# Designing a minibinder for the strand-and-loop face of THEM4

An asparagine on a β-strand, with tyrosines, phenylalanines and an isoleucine around it, offers a polar foothold in a largely nonpolar patch of the bacterial acyl-coenzyme A thioesterase THEM4. A helical minibinder of 93 residues is modelled against this surface. All structures and effects on binding described here are computed, and none has been tested by experiment.

Target sequence: MNEMLMDLERQEEVNLHRNCFACGSNNGIGLGLKFYKKEGGTVFGNFYADPKYEGYSGVIHGGIIATLLDSVMTHCLLMENIPAFTGRLLIKYSAPIRTGRIVRLEARIVGESRRVFTLEGKAFVEGKKVASAKARYMRPGPHHIPLDSQSVIPV

Starting binder sequence: QNFLSILIEEFGDLPISLIKEFLTALRKADEEEFDKVLAAFAGKVPPENRQRLINFADELYEKYGKKIIKKLLEELDEEEGSEDKKKKKKKKQ

Computed backbone of the complex, before any changes:
């Protein structure tokens, strides 16, 4: 892991997620998600399927479900101070998610090679898996919008 | 450490009785009932409080366990004051 990139993620002055749509504390229209690390490295969180996130009446929009899964998987890396961009995200929708329910999100890192991390995410309603994701996340490279990787100063 | 002040800051516009009902239900719930309690009470609060209520319950369980809920309920009883309880006890049926 690059020490300079780790230092960037450890400090308040480089909080890149304060206004994140999924989890940002400063985003007034965001989802308000919070995540927690469990034993074994699994990250989890719970989401209230508020009617304001509907696609079809009574059913949560598939794009919101994608955001939930992307966010819980990203937090597996963020909690390890690993900055990364979503490279590929494959989502399988197994059942509709009705409004008014609690959606439990779980994710873990399942692979790592050089600059690529492979993650797995799952969404559950009342103990049944309703969606899943597999994703690849990549550390910033020279062609990505920089997280100031070349000018980061450790604090 | 000071969960009562966090409760007041996050949910100060909610009746204390609703907060106590929520915490009592959480304390009694098993894993299967936990989601049902969250969903039921999220439906009873204003939209801006719903996800924050979920996050608060998760933090209690994951960081502190169910024991903290008993402590919070005792602190909320103290917050309501003994004078209000004396008034309520005066009206016996």
């Amino acid at each position: 892991m690059n020490e300079m990139l780790m230092d960037l993620e450890r400090q308040e002055e480089v909080n890149l997620h304060r206004n994140c749509f999924a989890c940002g504390s400063n985003n007034g229209i965001g989802l308000g998600l919070k995540f927690y690390k469990k034993e074994g490295g699994t990250v989890f969180g719970n989401f209230y399927a508020d009617p304001k996130y509907e696609g079809y009446s009574g059913v949560i929009h598939g794009g919101i479900i994608a955001t939930l899964l992307d966010s819980v998987m990203t937090h597996c890396l963020l909690m390890e101070n690993i900055p990364a961009f979503t490279g590929r995200l494959l989502i399988k929708y197994s059942a509709p998610i009705r409004t008014g329910r609690i959606v439990r999100l779980e994710a873990r890192i399942v692979g790592e090679s050089r600059r690529v991390f492979t993650l797995e995410g799952k969404a559950f309603v009342e103990g049944k898996k309703v969606a899943s994701a597999k994703a690849r996340y990549m550390r910033p490279g020279p062609h990505h919008i920089p997280l100031d990787s070349q000018s980061v100063i450790p604090v | 450490q000071n969960f009562l002040s966090i409760l007041i800051e996050e949910f100060g516009d909610l009746p204390i009785s609703l907060i106590k009902e929520f915490l009592t239900a959480l304390r009694k719930a098993d894993e299967e009932e936990f989601d049902k309690v969250l969903a039921a009470f999220a439906g009873k609060v204003p939209p801006e409080n719903r996800q924050r209520l979920i996050n608060f319950a998760d933090e209690l369980y994951e960081k502190y366990g169910k024991k903290i809920i008993k402590k919070l309920l005792e602190e909320l009883d103290e917050e309501e004051g003994s004078e209000d309880k004396k008034k309520k006890k005066k009206k016996k049926q």

The asparagine is target N46. Binder helix 4 runs past it, reaching from target Y48 and D50 at one end to Y36 and F44 at the other, while helix 3 rests against target I102 and Y48. Each mutant is made from the best design so far and compared with it.

## Helix 4 along the target's strands

R50Y scores far below the starting design. Binder R50 lies against target Y48 and forms a salt bridge with target D50, whereas the tyrosine mutant has no reliable modelled pose. A neutral ring cannot replace that charge pairing, which may explain the drop. The arginine stays.

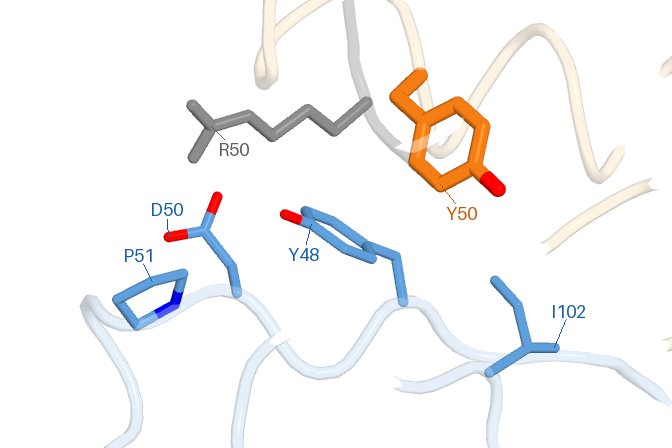
R50Y near target Y48, D50, P51 and I102, with the old side chain in gray, the new one in orange and target residues in blue. Only one of the repeated predictions is pictured each time, with dashes for its possible hydrogen bonds; some don't hold up in repeat predictions, and the text doesn't count them.

With E59K, the design scores about level with the start. Binder E59 leans on target Y36, but the lysine only grazes it, and the backbone hydrogen bond between binder N55 and Y36 disappears. Neither these losses nor the charge reversal seems to matter much here, and E59 is retained.

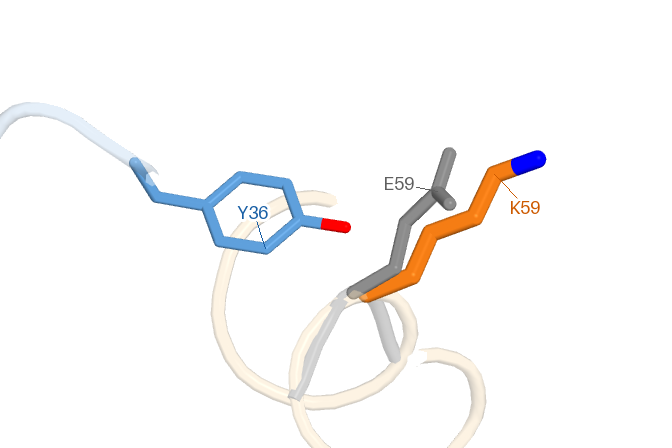
E59K beside target Y36.

D58H also leaves the score about where it was. Binder D58 touches target Y36 and N46 and hydrogen-bonds to N46. Histidine touches N46 and I102 without that bond, and the binder shifts on the target. Binder N55 loses its backbone hydrogen bond to Y36, E59 leaves Y36 and E62 leaves target F44, while binder D35 gains contact and a salt bridge with target R104. The gains may offset the losses. The mutation is not kept.

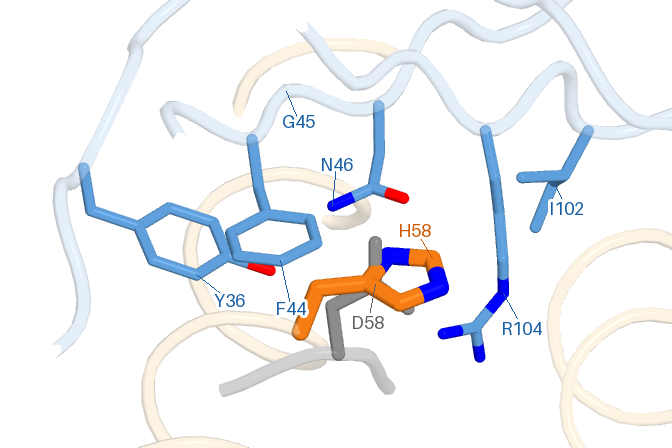
D58H among target Y36, F44, G45, N46, I102 and R104.

The I54W mutant falls far below the start. Binder I54 sits against target N46 and I102, in the middle of the interface. With tryptophan, no dependable pose emerges, so its contacts cannot be read. The large, rigid ring plausibly does not fit a space suited to isoleucine, and I54 remains.

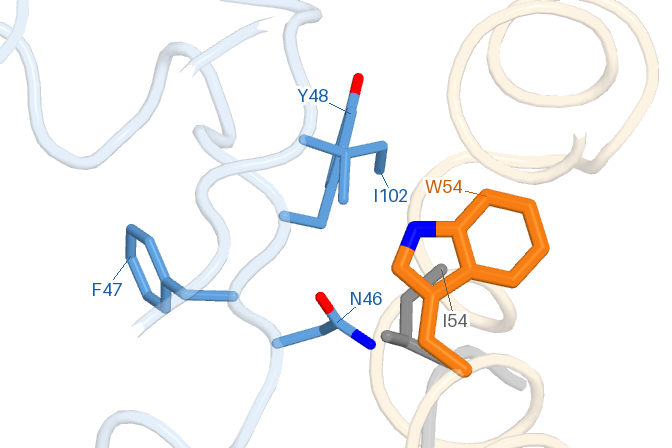
I54W with target N46, F47, Y48 and I102.

D58T scores above the start and becomes the best design so far. Threonine preserves the aspartate's hydrogen bond to target N46 and its contact with Y36, and it also reaches F44. Nearby, binder E62 gains a hydrogen bond to N46 and a salt bridge with target R104. Threonine seems well matched to this mixed surface, with a hydroxyl for the asparagine and a methyl group for the aromatic rings.

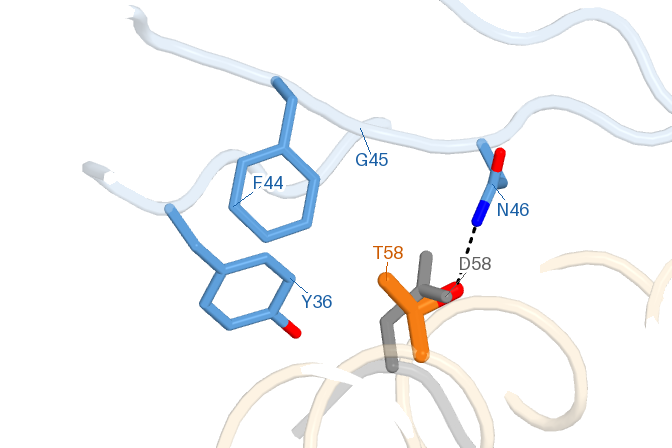
D58T facing target Y36, F44, G45 and N46.

Adding K63V lifts the score above that of D58T alone. Binder K63 only skims target Y36, while valine settles against it. A compact nonpolar side chain probably covers the ring better than a flexible, charged one. The best design so far is now D58T+K63V.

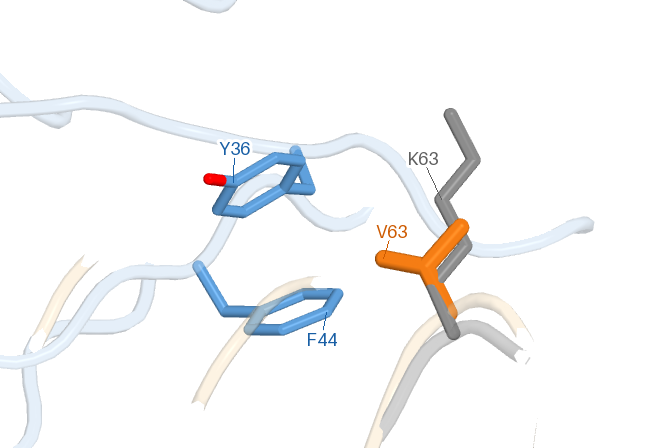
K63V next to target Y36 and F44.

## Helices 5 and 2

L76V makes no appreciable difference to the score. Neither leucine nor valine at this helix 5 position keeps up a contact with the target, so shortening the side chain has no direct bearing on the interface. L76 is left in place.

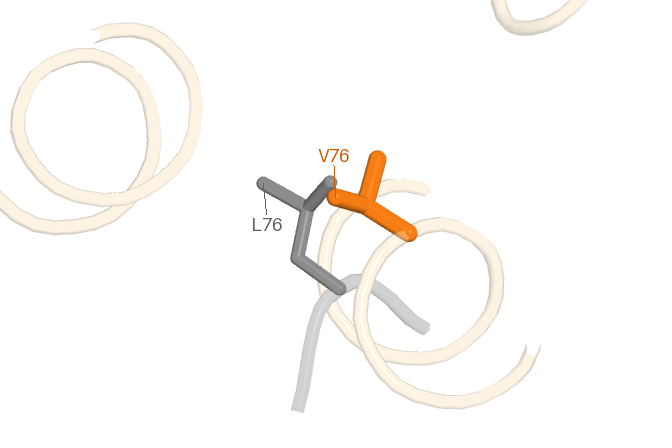
L76V, with no target residue near enough to draw.

I19L scores on a par with the best design so far. This helix 2 position makes no lasting target contact with either residue. The swap preserves size and nonpolar character, and it is not carried forward.

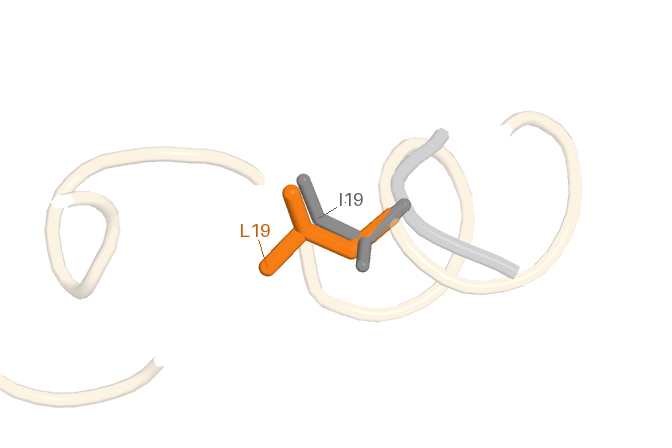
I19L, with no target residue in drawing range.

## The binder residues facing target N46

I54L scores below the best design so far. Leucine keeps the isoleucine's contacts with target N46 and I102 and adds F47 and Y48, but binder A39 on helix 3 loses touch with I102. Leucine branches farther from the backbone and may disturb the way helices 3 and 4 share that residue. Together with the tryptophan result, this suggests that shape matters at position 54, and that touching more residues need not improve predicted binding. I54 stays.

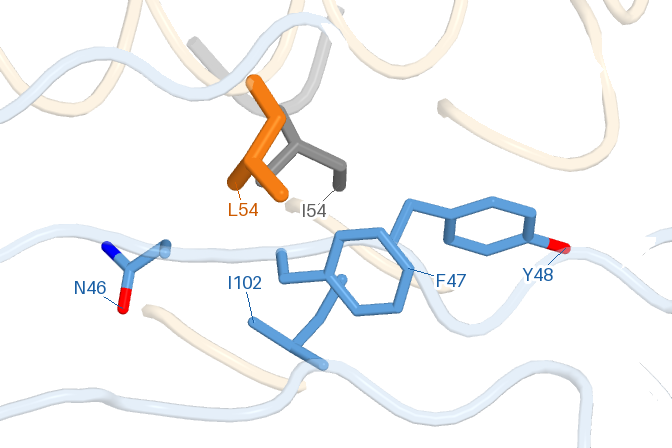
I54L against target N46, F47, Y48 and I102.

For T58E, the score drops far below the best design so far. Binder T58 contacts target Y36 and F44 and hydrogen-bonds to N46, but glutamate yields no trustworthy pose. Charge alone or size alone is an unlikely cause, since aspartate and histidine both scored at the starting level. The longer reach may put a carboxylate where it is poorly accommodated. T58 is retained.

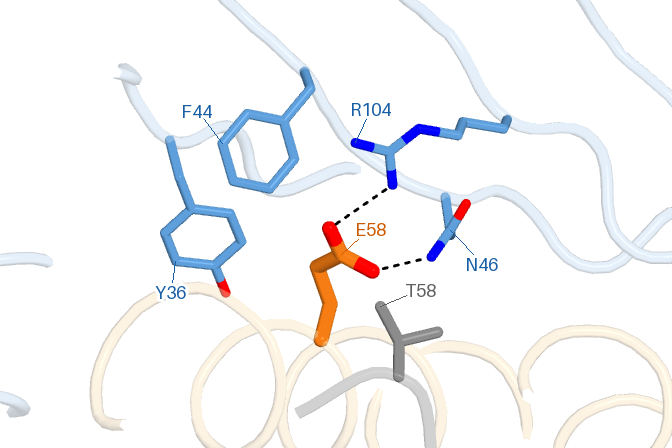
T58E with target Y36, F44, N46 and R104.

## Helix 2 and the target's L31–K34 loop

T24S scores much the same as the best design so far. Neither threonine nor serine at this helix 2 position engages the target consistently, so removing the methyl group takes nothing from the interface. The binder keeps T24.

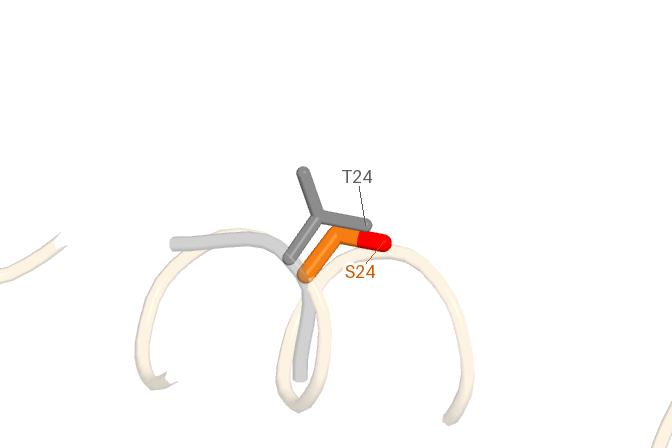
T24S, with no target residue close enough to show.

N55Y lands far below the best design so far. Binder N55, on helix 4, hydrogen-bonds to the backbone of target G32, touches K34 and has a backbone hydrogen bond with Y36. Tyrosine instead bonds to the backbone of L31 and lies along G32, L33 and K34. Binder Q51 gains contact with target Y48 but loses G32, and binder D35 and A39 both come away from target I102. The ring likely props the binder up at the loop and loosens the seating of helix 3. N55 stays.

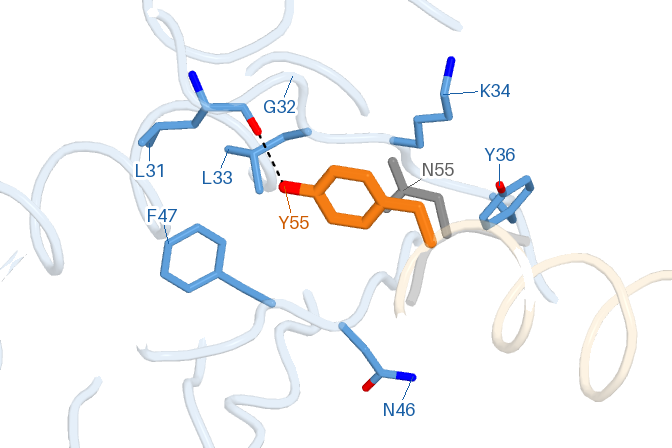
N55Y beside target L31, G32, L33, K34, Y36, N46 and F47.

With K28S, the score is essentially unchanged. This helix 2 position has no persistent target contact before or after, consistent with its positive charge contributing little to predicted binding. The mutation is set aside.

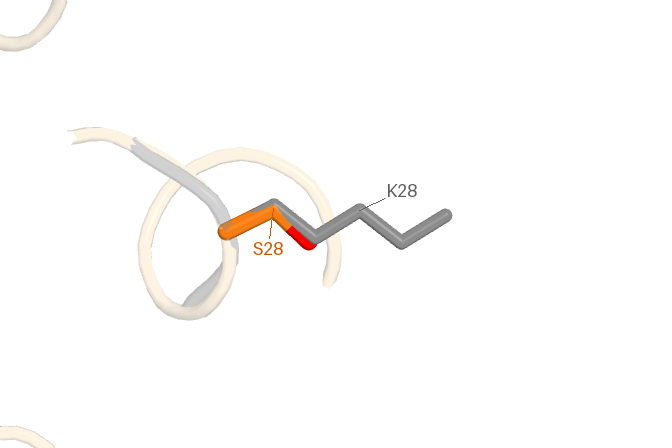
K28S, with the old binder overlaid on the new pose and no target residue near enough to draw.

## Helices 2 and 3

I16F scores about even with the best design so far. Neither side chain at this helix 2 position holds a contact with the target. A salt bridge between binder E59 and target K34, present in the best design so far, is lost at no evident cost. I16 is kept.

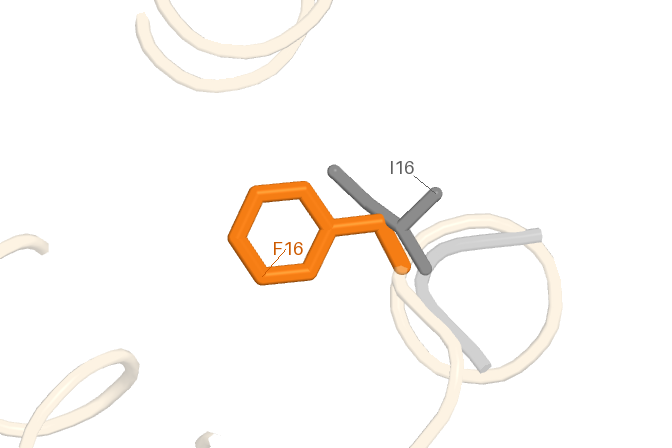
I16F, with no target residue within drawing distance.

F34Y scores neither above nor below the best design so far to any real degree. Binder F34, on helix 3, just brushes target N46, and tyrosine does the same, with no new hydrogen bond to the target from its hydroxyl. Binder D35 loses contact with target I102, and the salt bridge from binder E59 to target K34 is again absent. Both appear dispensable in this mutant, which is not adopted.

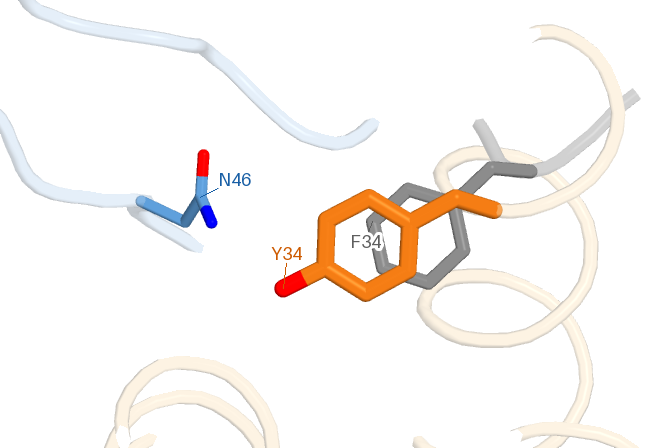
F34Y near target N46.

## What this surface wants from a binder

The best design overall is D58T+K63V, which scores far above the start and has a confidently predicted interface.

Final binder sequence: QNFLSILIEEFGDLPISLIKEFLTALRKADEEEFDKVLAAFAGKVPPENRQRLINFATELYEVYGKKIIKKLLEELDEEEGSEDKKKKKKKKQ

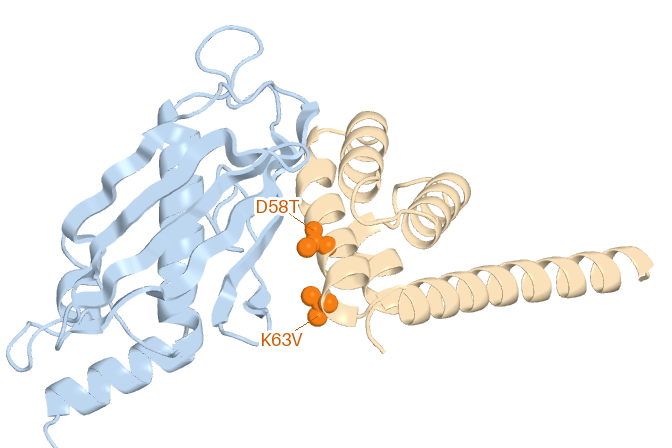
The final complex, with the target in pale blue, the binder in pale orange and the side chains that differ from the start as orange spheres.

The predictions favor a binder whose helix 4 carries the interface with closely fitted side chains. They favor arginine at binder position 50, against target Y48 and D50, and isoleucine at 54, against target N46 and I102. Position 55 suits a small polar residue such as asparagine that can bond to the backbone of the target's loop. Around target Y36, compact, branched residues do best among those tried: threonine at 58, which also meets F44 and hydrogen-bonds to N46, and valine at 63.

Other modelled contacts look worth preserving, although no mutation tests them directly. Binder Q51 bonds to the backbone of target N46 and Y48, and binder E62 links target F44, N46 and R104. On helix 3, L38 and A39 cover target I102, and A42 meets Y48. The substitutions tried at binder positions 16, 19, 24, 28, 34, 59 and 76 have little predicted effect.

The predictions disfavor large aromatic rings at binder positions 50, 54 and 55, glutamate at 58, and even the modest change to leucine at 54. Added contacts deserve caution when they come with helix 3 losing its seat, since both mutants that part binder A39 from target I102 have weaker predicted binding.